Engineer: A tryptophan on a loop stands out at this site on a YjbQ family protein from Methanosarcina. The binder is a nanobody, numbered sequentially rather than by an antibody scheme.

Target: MPVETREISVTAKEDCGIVNITEMVSEEVENSKIRSGTVTVFCIGSTGAITTMEFELNLSKDVEETLNELIPLNKDYHHHKTWGDFNGGSHLRSLIVGPSLTVPFVEKKLTLGTWQQIVYINFDRIKKVRKIVLQIIGEF

Starting binder: EVQLVESGGGLVQAGGSLRLFCAASGFTVSDYDIAWLRQAPGKRREWVALINPVGKINYADSVKDRFTISRDNAKNTVSLQMNSLKPEDTAIYFCARKSDVIPPLWGQGTQVTVSS

Computed backbone of the complex, before any changes:
Amino acid sequence: MPVETREISVTAKEDCGIVNITEMVSEEVENSKIRSGTVTVFCIGSTGAITTMEFELNLSKDVEETLNELIPLNKDYHHHKTWGDFNGGSHLRSLIVGPSLTVPFVEKKLTLGTWQQIVYINFDRIKKVRKIVLQIIGEF
Amino acid sequence: EVQLVESGGGLVQAGGSLRLFCAASGFTVSDYDIAWLRQAPGKRREWVALINPVGKINYADSVKDRFTISRDNAKNTVSLQMNSLKPEDTAIYFCARKSDVIPPLWGQGTQVTVSS
């Protein structure tokens, strides 16, 4: 089964910057030789995440406020004893949301719902350029 | 060649001061988290101080108000000023580069011995 691997770079603000990457993913599928299959979207690094959401400003605010309640970034986590980078909450958010998702596509079209966008979220305590791997597997 | 080299260690009396230096080559120190860690005989390595790319600084509680980390971007170095030294500060001191996307880079370490 054919496999194509692509990379994109995305910048998002610190703490809970959310970026809609749907068009970037769609473009790489369109530019591939594969017509129908799956694309795995994988965030390289343990303080970022990939998921879907309706991408709009009020929900983005709700995401940040909810995560601040459940996994506050300013809490003194045990992880801070390892490096002193004070990003324990960033790691916890990443491992709970998950670093990847797989999206089916048919005839070069991602099978997303109308209000479903692929998003990258930066949980790190600094603004960061993040490498995201797109692995496309399917049939011509 | 990518490396970190520590210097400035030595023997000092309790209450004294010492300044450690960490010289980087092959990369820019302001692009990464740079940390000082230490390992006393028979103990686990512990974090001491960190400076991140935007200049935010954190200290371990045990050294807070006695140690000062600083970064000199022009010389591509990070330093650790250690004041009011105690025998408990005796350790091998390491600087390290931390990144999410590549493994940590460690220096060889420099010995600090604080006599009572």
């Amino acid at each position: 089964m054919p496999v194509e691997t692509r990379e994109i770079s995305v910048t998002a603000k610190e703490d809970c910057g959310i970026v809609n990457i749907t068009e970037m993913v769609s473009e790489e599928v369109e530019n591939s030789k594969i017509r129908s299959g799956t694309v795995t979207v994988f965030c390289i690094g343990s303080t970022g995440a990939i998921t879907t959401m309706e991408f709009e400003l009020n929900l983005s605010k709700d995401v940040e406020e909810t995560l601040n309640e459940l996994i506050p970034l300013n809490k003194d986590y045990h992880h801070h004893k390892t490096w002193g980078d004070f990003n324990g909450g960033s790691h916890l958010r990443s491992l709970i949301v998950g670093p990847s998702l797989t999206v089916p596509f048919v005839e070069k079209k991602l099978t997303l719902g109308t209000w479903q966008q692929i998003v990258y979220i930066n949980f790190d305590r600094i603004k960061k350029v993040r490498k995201i791997v797109l692995q496309i597997i399917g049939e011509f | 060649e990518v490396q970190l080299v520590e210097s400035g260690g030595g023997l000092v009396q309790a209450g004294g001061s010492l300044r450690l230096f960490c010289a980087a080559s092959g990369f820019t120190v302001s692009d990464y988290d740079i940390a000082w860690l230490r390992q006393a005989p028979g103990k686990r390595r512990e974090w001491v101080a960190l400076i991140n790319p935007v200049g935010k600084i954190n200290y371990a509680d045990s050294v807070k108000d006695r140690f000062t980390i600083s970064r000199d971007n022009a010389k591509n170095t990070v330093s650790l000023q250690m004041n009011s030294l105690k025998p408990e500060d005796t350790a091998i001191y390491f600087c390290a580069r931390k990144s999410d996307v590549i493994p940590p880079l460690w220096g060889q370490g420099t010995q600090v011995t604080v006599s009572s």

How do they meet?

Analyst: That tryptophan, the target's W83, lies against the binder's L37, W47, L50, A96, K98, P104 and W106. Elsewhere, the binder's D100 forms salt bridges with the target's K128 and R130. All structures and binding changes here come from computation, not measurement.

Engineer: In the first step, is A35->W likely to make the binder stickier?

Analyst: No, likely less sticky. A35, in CDR1, only grazes the target's W83, and with tryptophan there the complex has no reliable predicted structure. A large ring may crowd the space W83 occupies.

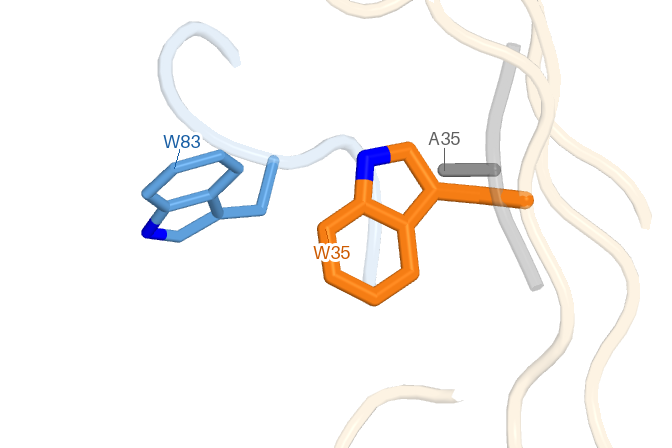
A35->W beside the target's W83, with the old side chain gray, the new one orange and target residues blue. The close-ups each come from a single predicted structure, whose polar contacts are dashed; the text counts only contacts that most of the models share.

Engineer: Does P53->S/D100->S impair predicted binding?

Analyst: Yes, it is impaired, and the binder's placement becomes uncertain. P53 in CDR2 rests on the target's I126, while D100 in CDR3 pairs with its K128 and R130. Serine offers neither proline's nonpolar ring nor aspartate's charge, so either loss could matter.

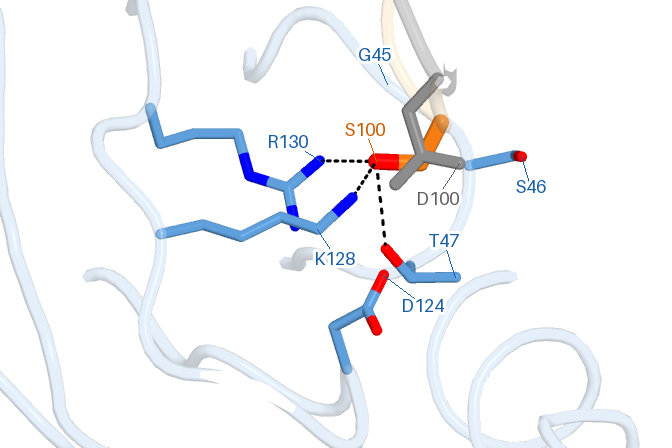
D100->S with the target's G45, S46, T47, D124, K128 and R130.

Engineer: Weaker or stronger: the binder with L50->E/P53->V?

Analyst: Weaker, by prediction, with no dependable pose. L50 in CDR2 touches the target's W83, G84 and D85, so glutamate could be repelled by D85. Valine also replaces the proline against the target's I126, and the effects cannot be separated.

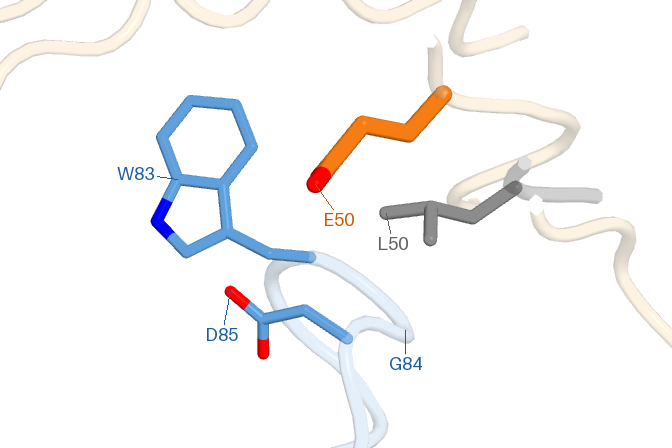
L50->E near the target's W83, G84 and D85.

Engineer: Does D100->N/P104->H improve predicted binding?

Analyst: No, it makes it worse, and the new contacts are unresolved. Asparagine keeps aspartate's shape but cannot form salt bridges with the target's K128 and R130. Histidine puts a larger, more polar ring where CDR3's P104 meets the target's W83. Either may be responsible.

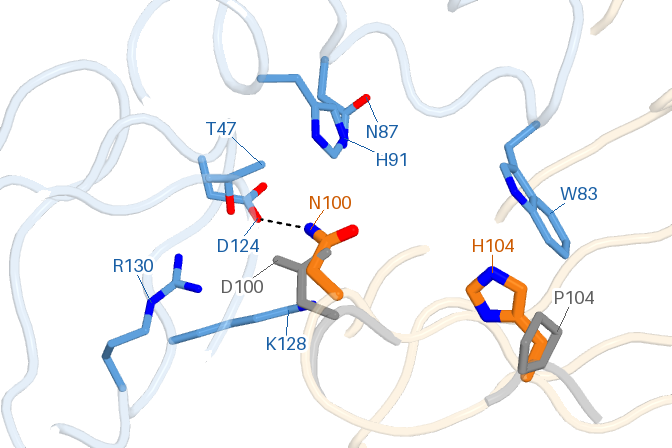
D100->N/P104->H with target residues including T47, W83, K128 and R130.

Engineer: Does N52->K strengthen the binder's modelled hold?

Analyst: No, it gets weaker, and no clear arrangement emerges. N52 in CDR2 only brushes the target's I126. A long, charged side chain may suit that nonpolar neighbor poorly, but so faint a contact explains little.

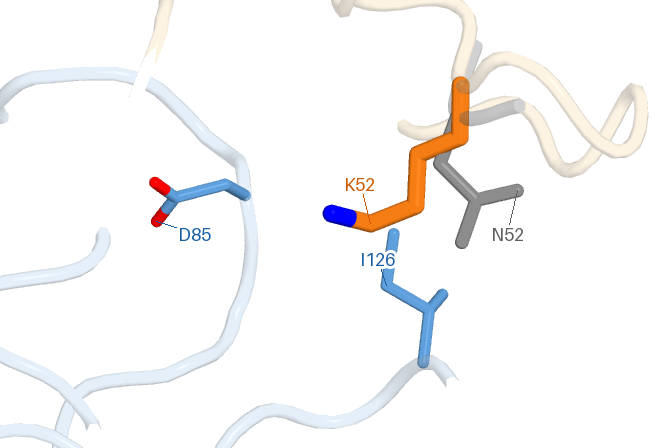
N52->K near the target's D85 and I126.

Engineer: Does D100->F strengthen predicted binding?

Analyst: No, binding weakens and the pose is uncertain. Phenylalanine removes the binder's awkward like-charge approach to the target's D124, but also the charge that pairs with K128 and R130. The attraction apparently matters more, though added bulk may hurt too.

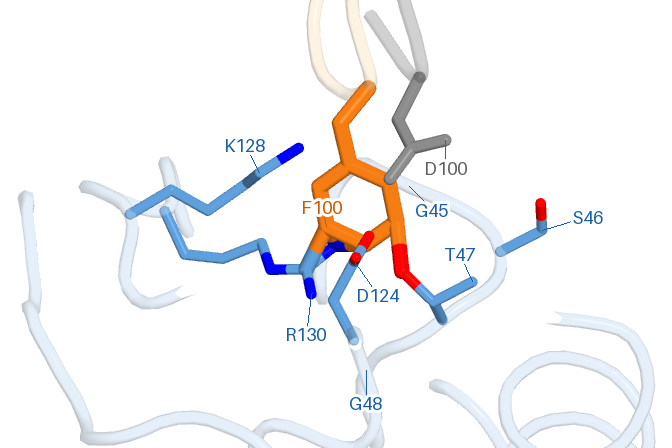
D100->F among the target's G45, S46, T47, G48, D124, K128 and R130.

Engineer: Is D33->M/K98->R likely to make the binder stickier?

Analyst: No, likely less sticky, with no trustworthy structure. In the parent sequence, CDR1's D33 sits near the target's similarly charged D85, while CDR3's K98 bridges to D85 and touches W83. Removing the repulsion and keeping the positive charge sounds favorable, so these contacts do not explain the result.

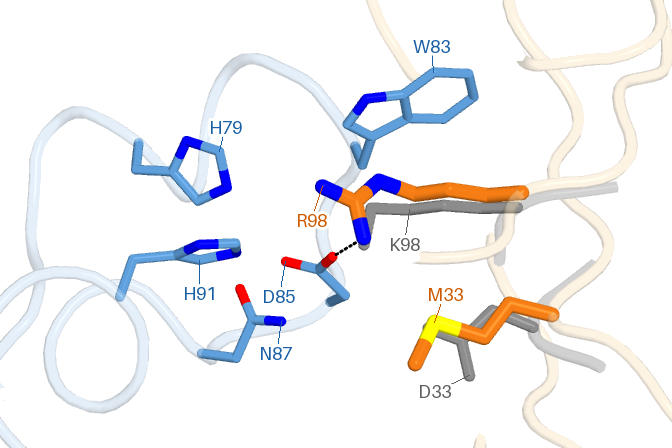
D33->M/K98->R with the target's H79, W83, D85, N87 and H91.

Engineer: Does A96->K impair predicted binding?

Analyst: Yes, and the binder has no settled placement. A96, at the base of CDR3, lies against the target's W83. Lysine plausibly brings too much length and charge into that nonpolar space. The parent sequence is still the starting one.

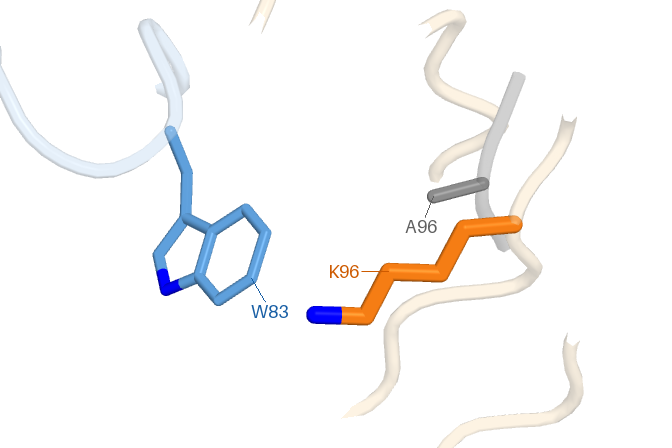
A96->K beside the target's W83.

Engineer: Weaker or stronger: the binder with K98->V?

Analyst: Stronger, in the prediction. Valine gives up the salt bridge to the target's D85 but still touches W83, while the binder's A96 loses its W83 contact. The binder's D100 now reaches the target's G45 and hydrogen bonds to the S46 backbone. A compact nonpolar residue may let CDR3 seat better. This becomes the parent sequence.

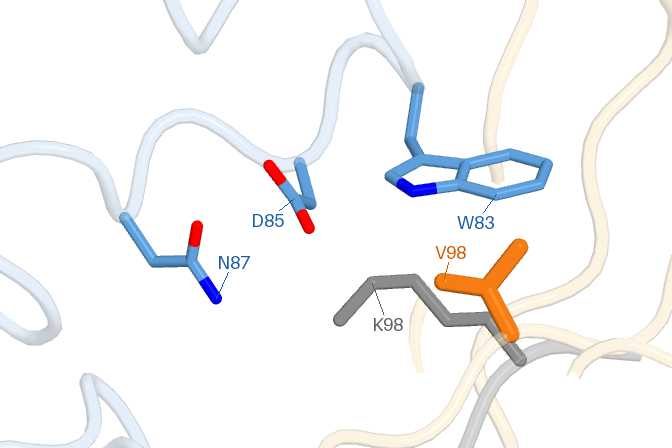
K98->V with the target's W83, D85 and N87.

Engineer: Does N52->E/D100->F improve predicted binding?

Analyst: No, it makes it much worse, leaving no credible pose. The binder's D100 now hydrogen bonds to the target's S46 and T47 besides pairing with K128 and R130, and a phenyl ring can do neither. Glutamate at 52, near the target's I126, may add to the cost.

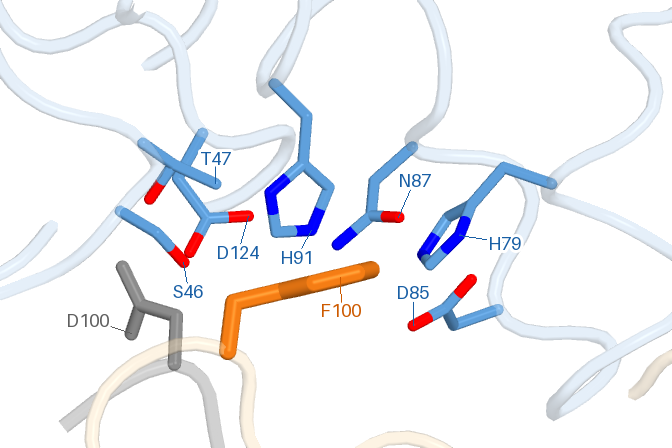
D100->F, laid onto the earlier design's pose, with target residues including S46, T47 and D124.

Engineer: Does D100->E strengthen the binder's modelled hold?

Analyst: No, it gets weaker. Glutamate keeps the salt bridges to the target's K128 and R130 and most of the hydrogen bonding, but loses the close fit against S46 and the backbone-to-backbone bond with it. Charge alone seems insufficient: the extra methylene may hold CDR3 farther out.

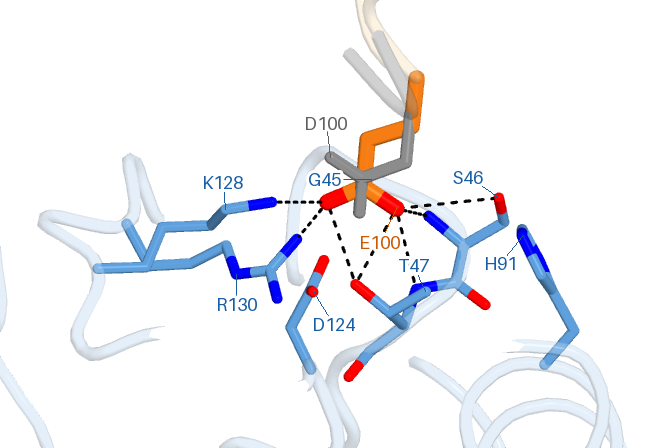
D100->E with target residues including G45, S46, T47, K128 and R130.

Engineer: Does N58->S strengthen predicted binding?

Analyst: No, binding becomes far weaker and the complex is poorly defined. N58 in CDR2 hydrogen bonds to the target's G84 backbone and leans on F86. Serine is polar too, but perhaps too short to reach them.

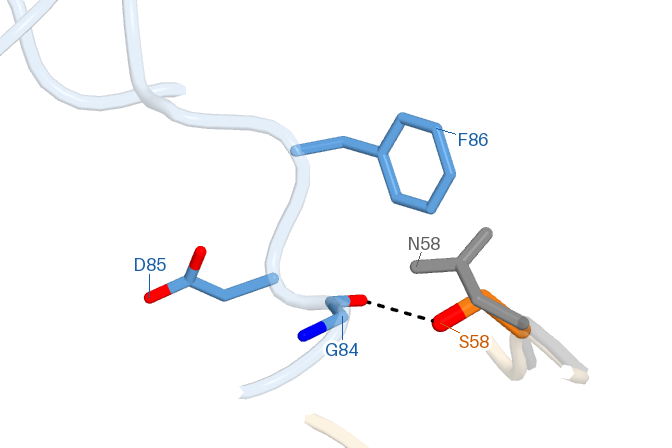
N58->S near the target's G84, D85 and F86.

Engineer: Is L50->N/V101->S likely to make the binder stickier?

Analyst: Yes, likely stickier. Where leucine simply touched the target's W83, asparagine hydrogen bonds to its backbone and stays against G84 and D85. In CDR3, V101 hardly met the target's I44, G45 and R130, whereas serine hydrogen bonds to the I44 backbone. Small polar groups seem to suit these exposed backbones, though neither substitution can be credited alone. Both enter the parent sequence.

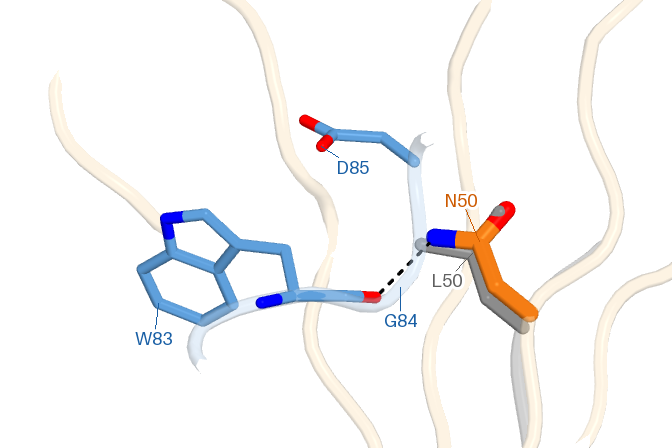
L50->N with the target's W83, G84 and D85.

Engineer: Does A35->P/S99->D impair predicted binding?

Analyst: No, it improves it greatly. Proline makes firm contact with the target's W83, which alanine only skimmed. CDR3's S99 had no lasting partner, and aspartate forms a salt bridge with the target's K128. Meanwhile the binder's N50 moves its hydrogen bond from W83 to G84 and leaves D85, its N58 loses the bond to G84, and its S101 settles against I44. Snugger packing and the added charge pair could each contribute, and both substitutions are kept.

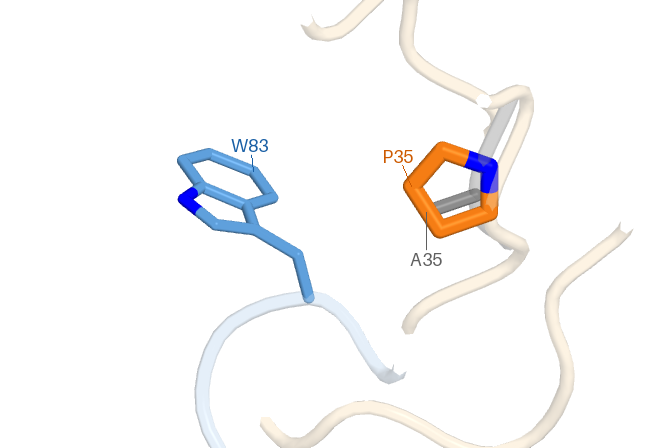
A35->P beside the target's W83.

Engineer: Weaker or stronger: the binder with N50->M/S101->Y?

Analyst: Much weaker, as modelled. Methionine touches the target's G84 and D85 but loses asparagine's hydrogen bond to G84, which the binder's N58 regains. Tyrosine stays on the target's I44 and reaches K131, bonding to its backbone. However, the binder's D99 loses its bridge to K128, its P53 leaves I126, and its D100 leaves G45. The larger side chains may buy new contacts by displacing more useful ones.

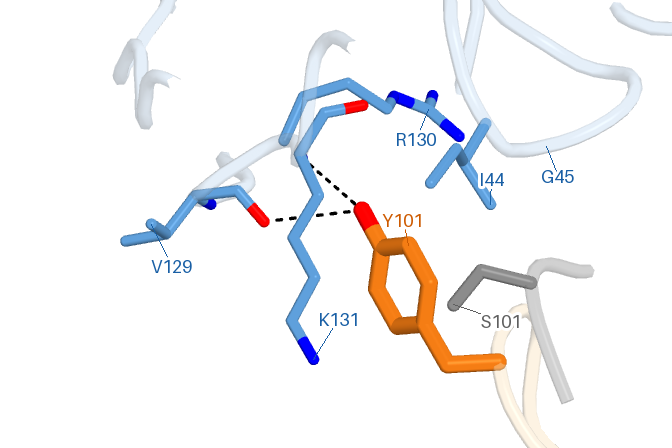
S101->Y with the target's I44, G45, V129, R130 and K131.

Engineer: Does D100->T improve predicted binding?

Analyst: No, it makes it worse. Threonine hydrogen bonds to the target's T47 and R130, its backbone bonds to that of S46, and the binder's S101 bonds to the I44 backbone. But this position's salt bridges to K128 and R130 and its contact with G45 are gone. Neutral hydrogen bonds apparently cannot make up for them.

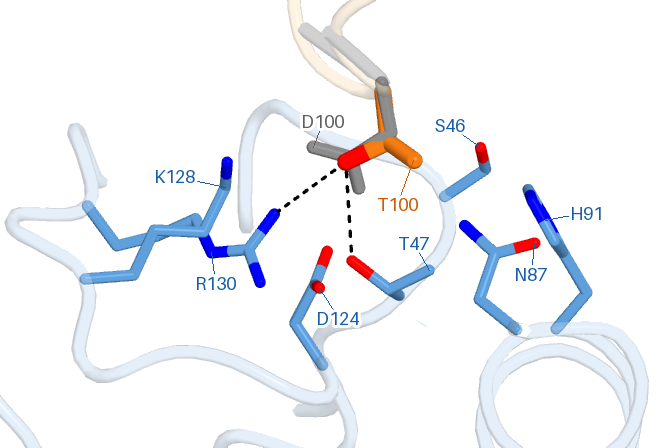
D100->T with target residues including S46, T47, D124, K128 and R130.

Engineer: Does S101->L/P104->W strengthen the binder's modelled hold?

Analyst: No, it weakens sharply, and no convincing pose remains. The binder's S101 sits against the target's I44 and its P104 against W83. Both replacements are larger and may overfill those spaces, and losing proline could also loosen CDR3.

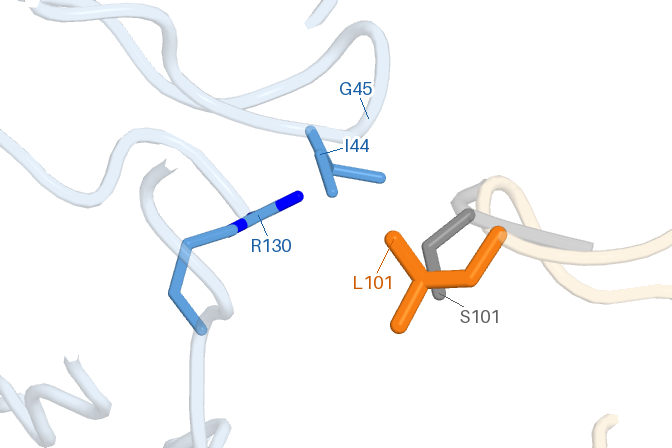
S101->L near the target's I44, G45 and R130.

Engineer: Does P35->F/V98->F strengthen predicted binding?

Analyst: No, binding gets far weaker, and the contacts cannot be placed reliably. The binder's P35 and V98 both line the space around the target's W83. Aromatic rings can stack on tryptophan, but here they probably compete with it for room.

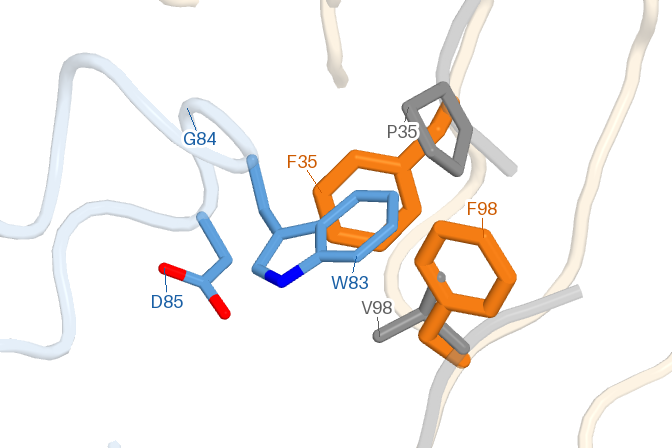
P35->F/V98->F with the target's W83, G84 and D85.

Engineer: Which design comes out best overall?

Analyst: The one carrying A35->P/L50->N/K98->V/S99->D/V101->S. It is predicted to bind far better than the start, with a confidently modelled interface.

Final binder: EVQLVESGGGLVQAGGSLRLFCAASGFTVSDYDIPWLRQAPGKRREWVANINPVGKINYADSVKDRFTISRDNAKNTVSLQMNSLKPEDTAIYFCARVDDSIPPLWGQGTQVTVSS

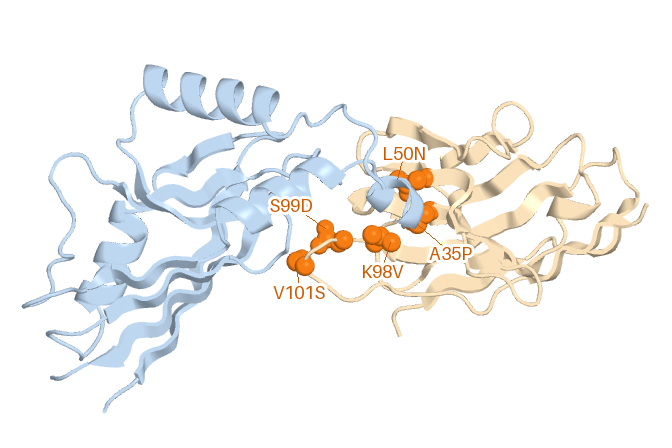
The whole final complex, target pale blue and binder pale orange, with side chains that differ from the start as orange spheres.

Engineer: What does this target want from a binder?

Analyst: The predictions favor a nonpolar pocket with room for the target's W83, built from the binder's framework L37, W47 and W106 and the compact P35, V98 and P104. Valine at 98 is preferred even at the cost of a salt bridge. Along the same target loop, they favor asparagine at binder position 50, bonding to the G84 backbone, and at 58, against F86.

At the other patch, they favor aspartate at binder position 100, whose length and charge suit the target's S46, T47, K128 and R130. The best design adds D99 facing K128, a small S101 against I44, and the original P53 on I126.

They disfavor aromatic bulk at binder position 35, lysine at 52 or 96, a shorter side chain at 58, and lengthening or neutralizing D100. Larger residues at 98, 101 and 104 also look best avoided, though that evidence comes mainly from paired substitutions.